The target is a STAS domain-containing protein from Leptospira.

Target sequence: MNPIQRYERFEIKRNRQSTEVTPLISSFDEVTLDELKSVLALLFYQSNLHVKINLHEIKVLPLPAAMKLISFAFDLRLKNRTLVISGASVSLKKLIQFYRMDKVILVLS

Starting nanobody sequence: QLQLVESGGGLVQAGGSMRLSCAASRNVLNYEVGWHRQAPGKQRELVAKIEFLTTSYADSVKGRFTISRDNTKNTVYLQMNSLKVEDTAVYYCAATDYDTEETYWGQGTQVTVSS

This is the structural model for those sequences.
Amino acid sequence: MNPIQRYERFEIKRNRQSTEVTPLISSFDEVTLDELKSVLALLFYQSNLHVKINLHEIKVLPLPAAMKLISFAFDLRLKNRTLVISGASVSLKKLIQFYRMDKVILVLS
Amino acid sequence: QLQLVESGGGLVQAGGSMRLSCAASRNVLNYEVGWHRQAPGKQRELVAKIEFLTTSYADSVKGRFTISRDNTKNTVYLQMNSLKVEDTAVYYCAATDYDTEETYWGQGTQVTVSS
Repeated sequence: MNPIQRYERFEIKRNRQSTEVTPLISSFDEVTLDELKSVLALLFYQSNLHVKINLHEIKVLPLPAAMKLISFAFDLRLKNRTLVISGASVSLKKLIQFYRMDKVILVLS
Repeated sequence: QLQLVESGGGLVQAGGSMRLSCAASRNVLNYEVGWHRQAPGKQRELVAKIEFLTTSYADSVKGRFTISRDNTKNTVYLQMNSLKVEDTAVYYCAATDYDTEETYWGQGTQVTVSS
């Protein structure tokens, strides 16, 4: 049984070898970024699973959110885990490349 | 339905090298892809796997075998160096979808290592 984690701005689903986080909003304001930090800390300490983040609702990825995702990806890699981005639009993928996030994060098509 | 086709097997002398290929019918970035082998009279064993950005190996092949992925060709490779007679087996490619958890198998390719 996969426990349901209730966050106002994020949906969390656990699969066999990964946990998927889906932002339910289109951008990361200050409150959403604070909640993101709490969600990522939970996923890091509660399991050894890979982490997928589904960005299908996200239109804008501000630098503080990008830097948090990069930092989290490095932390996961120390534990032989991967941060995976799914659902990103073409324009968002170009921004991800501009931030060099694809150097440490696996970006799915 | 994912299709997997192995190739690259054959006869090789001990100490030699060989590269196996597992061609997939679509992108496998969201799959755990593994190479398994089965020698005559033995159970099938996992020898190497690649999942997202991480790889792992059976102790018997560490330092000799390398798994890699070419996403532009939808192909996963097994580079086998310093081959031993004990590496003789049919090698199978398997891929498990991370979302559906369904596993797909290839038909296998024979590797024979002669002394």

All structures and binding effects described here are predicted by computation, and none has been measured in a laboratory.

What happens when the binder's CDR3 takes the mutation Tyr98 to Phe? Predicted affinity increases, and the variant becomes the reference, the design on which further mutations are made and judged. Both rings rest against target Gln17, so that contact does not need the hydroxyl. Phe98 adds a backbone hydrogen bond to target Asn15, and binder Thr54 gains a bond to the backbone of target Asn80, suggesting that the loops settle more favorably.

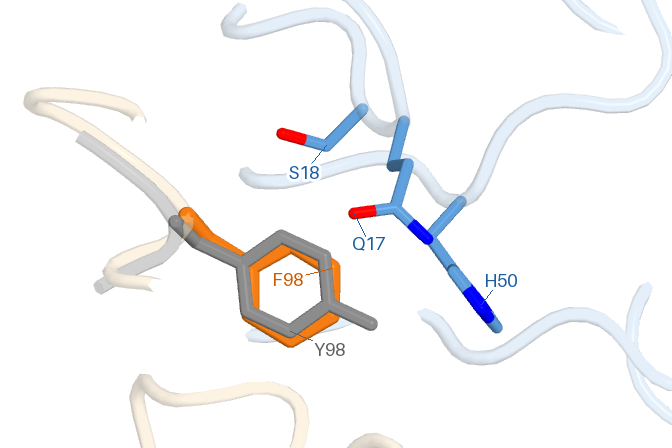
Tyr98 to Phe near target Gln17, Ser18 and His50, with the old side chain gray, the new one orange and target residues blue. Only one of the repeated predictions is pictured each time, with dashes for its possible hydrogen bonds; the text follows the consensus of the predictions, so the two can differ.

How does Thr96 to Asp, in the same loop, compare? It scores far below the reference and is dropped. The threonine only grazes target Arg16, and an acid near that arginine might seem attractive. Yet the variant has no reliable pose, so its contacts cannot tell us why. One possibility is that the carboxylate loses water without finding a well-placed partner.

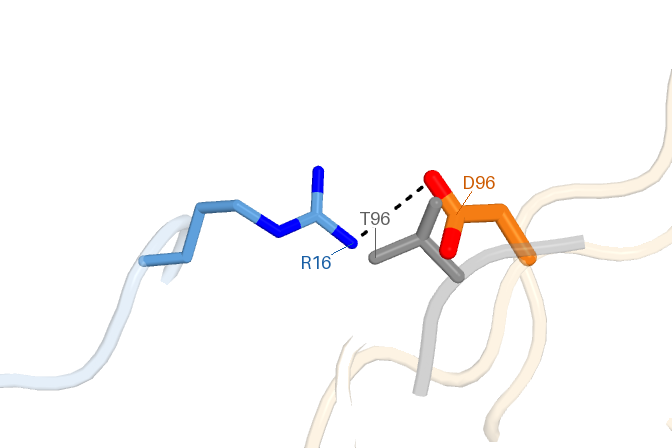
Thr96 to Asp beside target Arg16.

What if the binder takes Asn30 to Arg in CDR1 together with Thr54 to Ala in CDR2? Predicted affinity is essentially unchanged, and the reference stays. Asn30's hydrogen bond to target Lys52 and Thr54's to target Asn80 give way to glancing contacts. The binder also shifts, losing contacts with target Gln17 and His50, while its Phe52 and Leu53 reach target Val104 and Phe52 meets target Ile105. The new hydrophobic packing may offset the losses.

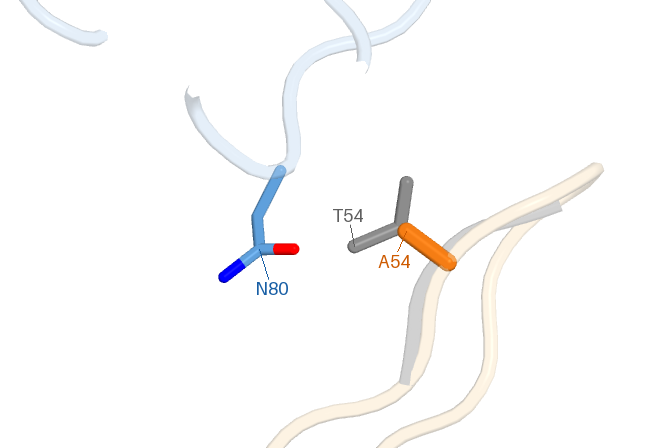
Thr54 to Ala beside target Asn80, with the old binder laid onto the new pose.

What comes of removing a charge from CDR2 with Glu51 to Gln? The mutation is predicted to weaken binding greatly, so Glu51 stays. The glutamate lies against target His50 and hydrogen-bonds to it. Glutamine is nearly the same size and can also form hydrogen bonds, but no dependable complex emerges. The amide may be a poor match here, though the contacts leave the cause open.

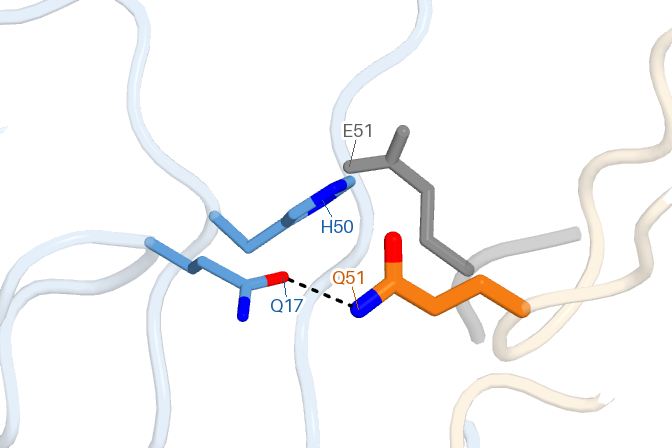
Glu51 to Gln near target Gln17 and His50.

How does the binder fare with Leu53 to Arg and Asp99 to Phe? It underperforms badly in silico, and neither mutation is kept. In the reference, Leu53 nestles against target Arg77, Thr82 and Leu106, while Asp99 forms a salt bridge with target Lys52, despite lying near the like charge of target Glu20. The variant cannot be placed with confidence. Putting a positive charge beside Arg77 and removing the salt bridge could each be costly, and this trial cannot separate them.

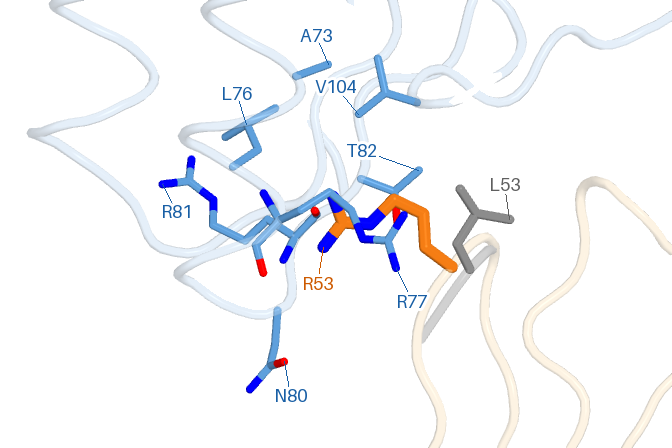
Leu53 to Arg, laid onto the earlier pose, among target residues including Arg77, Asn80, Thr82 and Val104.

What does shortening a CDR1 side chain, Glu32 to Ser, do? Predicted affinity increases sharply, and this becomes the reference. Serine hydrogen-bonds to target Gln17 just as glutamate does, plausibly at a lower cost in lost water and flexibility. CDR2 adjusts too: binder Thr54 trades its bond to target Asn80 for packing against target His50 and Arg81, while binder Thr55 makes a backbone hydrogen bond to Asn80.

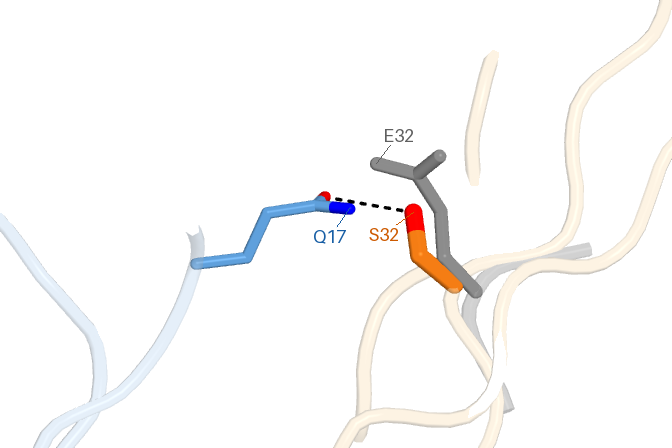
Glu32 to Ser beside target Gln17.

And if the binder's Leu53 to Phe puts a ring into CDR2? This is expected to hurt, and leucine is retained. Phenylalanine keeps the contacts with target Arg77, Thr82 and Leu106, including the backbone hydrogen bond to Thr82, and also reaches target Val104 and Ile105. The contacts therefore do not explain the decline. Touching more residues need not mean fitting better.

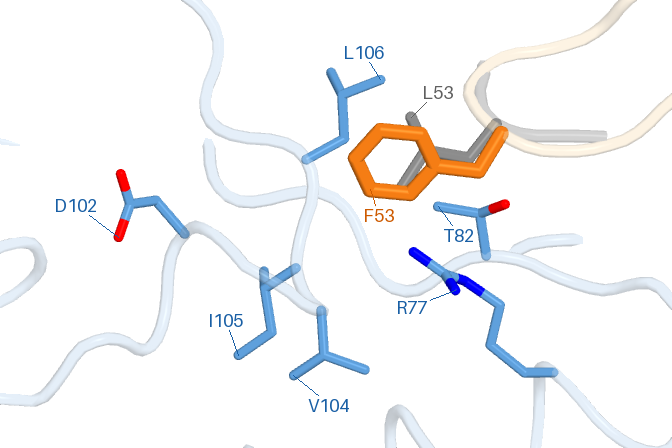
Leu53 to Phe among target Arg77, Thr82, Val104, Ile105 and Leu106.

What about a ring in CDR3, through Glu101 to Phe? Predicted affinity decreases steeply, and the mutation is discarded. Glu101 lies against target Asn15 and Arg16 and hydrogen-bonds to the Arg16 backbone. Phenylalanine keeps only the packing on Arg16, and binder Phe98 loses its contacts with target Asn15 and Ser18. This target loop appears to want a hydrogen-bonding partner, which a phenyl ring cannot supply.

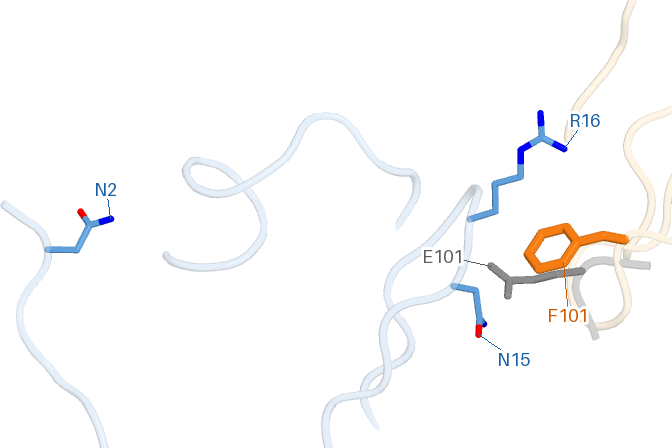
Glu101 to Phe near target Asn2, Asn15 and Arg16.

What follows from changing two CDR2 neighbors, Phe52 to Ser and Leu53 to Ile? The pair scores far below the reference and is set aside, with no trustworthy pose. Phe52 spreads across target His50, Lys52, Thr82, Val84 and Leu106, a surface that serine is too small to cover. Isoleucine branches closer to the backbone than leucine and could disturb the fit at Thr82. Either mutation, or both, may be responsible.

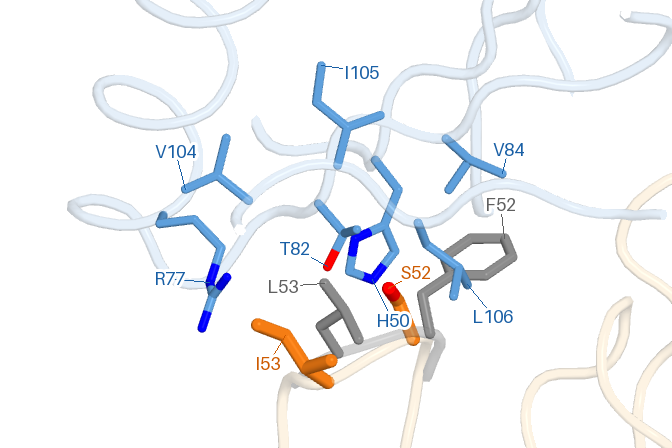
Phe52 to Ser and Leu53 to Ile, laid onto the earlier pose, near target His50, Arg77, Thr82, Val84 and Leu106.

Where do Leu29 to Arg and Asn30 to Leu, both in CDR1, take the design? Together they are predicted to strengthen binding, and both enter the reference. The old residues rest on target Leu106 and Leu108, with Asn30 hydrogen-bonding to target Lys52, whereas the new ones only brush that pair of leucines. The pose shifts: binder Phe52 leaves target His50 and Val84 for Val104 and Ile105, and binder Leu53 also reaches Val104. The gain may come from this reseating, although similar contacts bring no net benefit in the earlier trial with Arg30 and Ala54. Neither mutation can be credited alone.

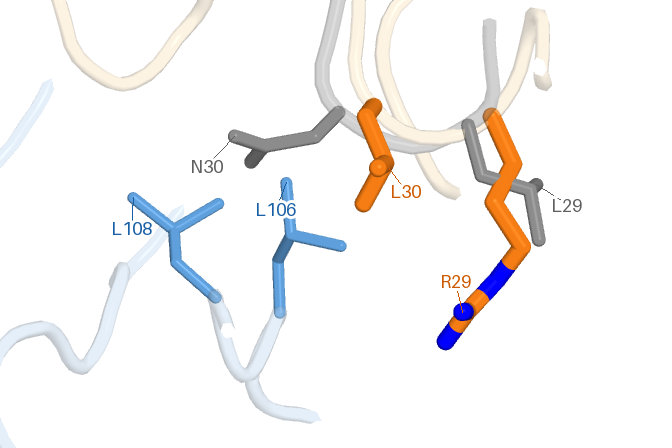
Leu29 to Arg and Asn30 to Leu near target Leu106 and Leu108, with the old binder laid onto the new pose.

In this new pose, what is the effect of the binder's Phe98 to Ile? It is expected to hurt severely, so Phe98 stays. The ring now lies across target His50, Val84 and Leu106, partly where binder Phe52 used to sit, and the residue makes a backbone hydrogen bond to target Lys52. Isoleucine yields no convincing complex. It is hydrophobic too, but probably lacks the reach and flat face suited to these strands.

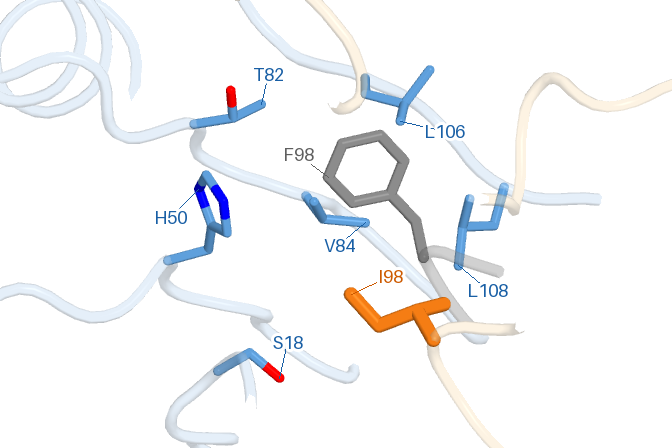
Phe98 to Ile among target His50, Thr82, Val84, Leu106 and Leu108.

What if two binder acids are shortened, Glu51 to Asp and Glu101 to Asp? The variant underperforms the reference in silico and is not kept. Asp51 still hydrogen-bonds to target His50 and adds packing there. Glu101 in this pose bonds to the backbone of target Arg16, Gln17 and Ser18 and to the Ser18 side chain, but Asp101 holds only Arg16. Binder Asp97 gains a backbone bond to Gln17. Lost reach at position 101 is the likelier cause, though it is not isolated.

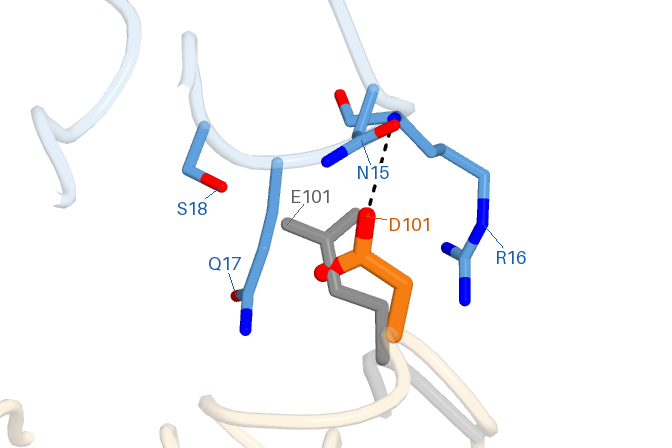
Glu101 to Asp beside target Asn15, Arg16, Gln17 and Ser18.

What happens on restoring the binder's original residue with Phe98 to Tyr? Predicted affinity decreases greatly, and the reference is unchanged. Tyrosine is accommodated beside target Gln17 in the starting design, but now no pose is credible. With the ring sitting on target His50, Val84 and Leu106, a hydroxyl may lack room or a polar partner. The same residue can meet quite different surroundings once a binder moves.

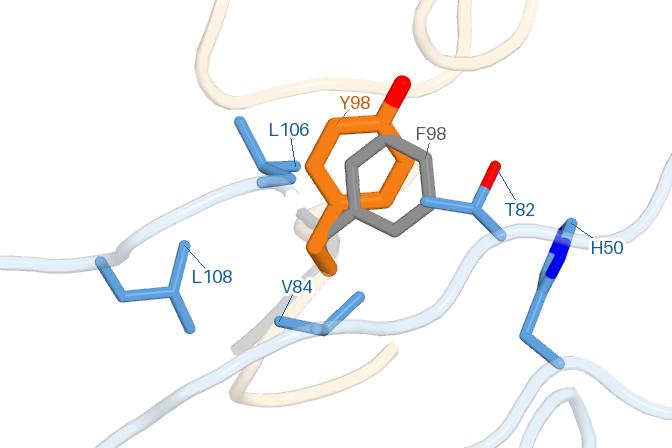
Phe98 to Tyr, laid onto the earlier pose, near target His50, Val84 and Leu106.

How does a larger CDR2 ring, Phe52 to Trp, perform? It scores level with the reference, which keeps phenylalanine. Tryptophan preserves the packing on target Thr82, Ile105 and Leu106, and exchanges packing on target Val104 for a hydrogen bond to its backbone. Binder Glu51 also settles against target His50. The site seems to accept either aromatic side chain without rewarding the extra size.

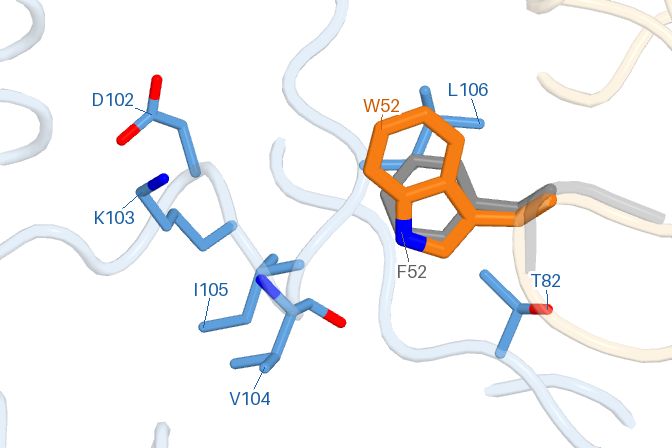
Phe52 to Trp among target Thr82, Val104, Ile105 and Leu106.

What does trimming its neighbor, Glu51 to Ala, do? Predicted affinity holds about steady, and the mutation is not adopted. Alanine loses the hydrogen bond to target His50 and hardly reaches the target. Elsewhere, losses such as the salt bridge from binder Asp99 to target Lys52 accompany new CDR3 contacts with target Asn15 and Gln17, which may compensate. An acid at position 51 is thus dispensable in this pose, so the glutamine result may reflect the earlier pose or the amide itself.

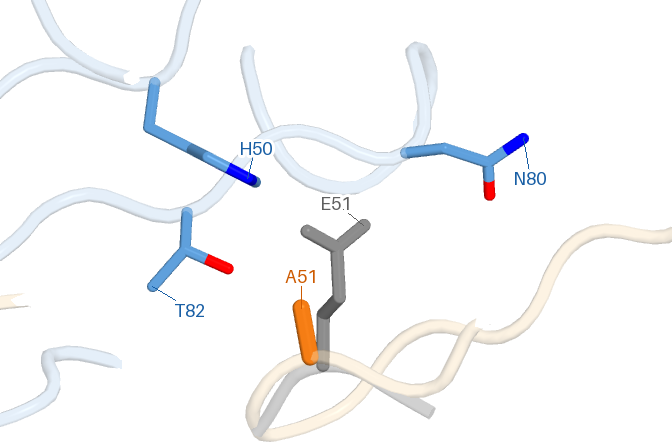
Glu51 to Ala near target His50, Asn80 and Thr82.

How does a small polar residue in CDR3, Glu101 to Thr, compare? It is predicted to weaken binding substantially and is rejected. The variant has no well-defined placement on the target. Threonine can hydrogen-bond, but it is short and uncharged, and probably cannot span target Arg16, Gln17 and Ser18 as glutamate does. That reading also fits the phenylalanine and aspartate variants.

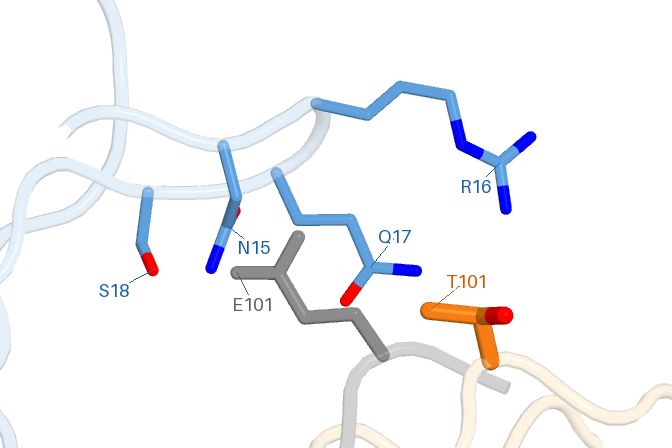
Glu101 to Thr beside target Asn15, Arg16, Gln17 and Ser18.

What of an aliphatic side chain in CDR2, Phe52 to Leu? This scores far below the reference, so Phe52 remains. The ring covers target Thr82, Val104, Ile105 and Leu106, while the leucine variant gives no reliable arrangement to inspect. Since tryptophan is tolerated, the likely requirement is a broad aromatic surface, beyond hydrophobicity alone.

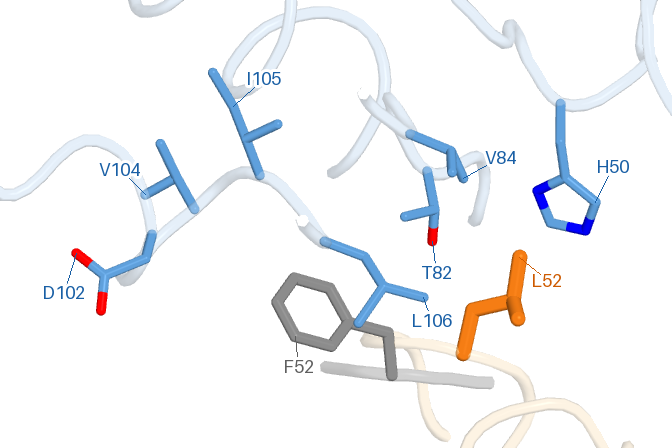
Phe52 to Leu among target Thr82, Val104, Ile105 and Leu106.

What results from combining Phe98 to Tyr with Glu101 to Asp in CDR3? The pair underperforms heavily in silico, and neither is carried forward. It alters both the ring on target His50, Val84 and Leu106 and the acid that holds target Arg16 through Ser18, and the pose becomes uncertain. Tyr98 alone already causes a large predicted loss, so Asp101 offers no rescue, and its own share is unknown.

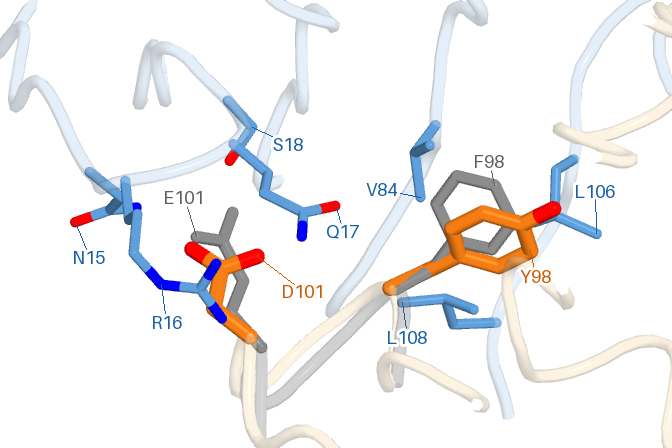
Phe98 to Tyr and Glu101 to Asp, laid onto the earlier pose, near target Arg16, Gln17, Ser18, Val84 and Leu106.

The best design overall carries Leu29 to Arg, Asn30 to Leu, Glu32 to Ser and Tyr98 to Phe. Its predicted affinity is far above that of the start, and its interface is modelled with confidence.

Final nanobody sequence: QLQLVESGGGLVQAGGSMRLSCAASRNVRLYSVGWHRQAPGKQRELVAKIEFLTTSYADSVKGRFTISRDNTKNTVYLQMNSLKVEDTAVYYCAATDFDTEETYWGQGTQVTVSS

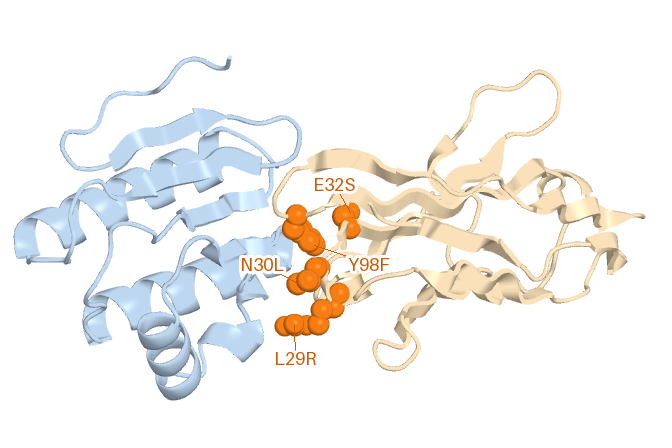
The whole final complex, with the target pale blue, the binder pale orange and the side chains that differ from the start as orange spheres.

What, then, does this target want from a binder? The predictions favor two aromatic side chains on its largely hydrophobic strand surface. Binder position 52 takes Phe or Trp against target Thr82 and Val104 through Leu106, while position 98 prefers Phe against target His50, Val84 and Leu106. Beside them, leucine is the favored residue at binder position 53, against target Arg77 and Val104.

On the polar side, the predictions favor a full-length glutamate at binder position 101, bonding along the target loop at Arg16 through Ser18, and serine over glutamate at position 32. Binder Asp99 pairs with target Lys52 and binder Glu51 with target His50, although one variant loses both the salt bridge and the histidine bond at no net predicted cost. Binder Arg29 and Leu30 are favored as a pair, perhaps for the pose they encourage.

The changes to avoid, according to these predictions, are removing the ring at binder position 52, putting Ile or Tyr at 98, shortening Glu101 or making it hydrophobic, enlarging Leu53 to Phe, and introducing Asp96 or Gln51. Each preference belongs to the pose in which it is tested, and deserves another look whenever the binder moves.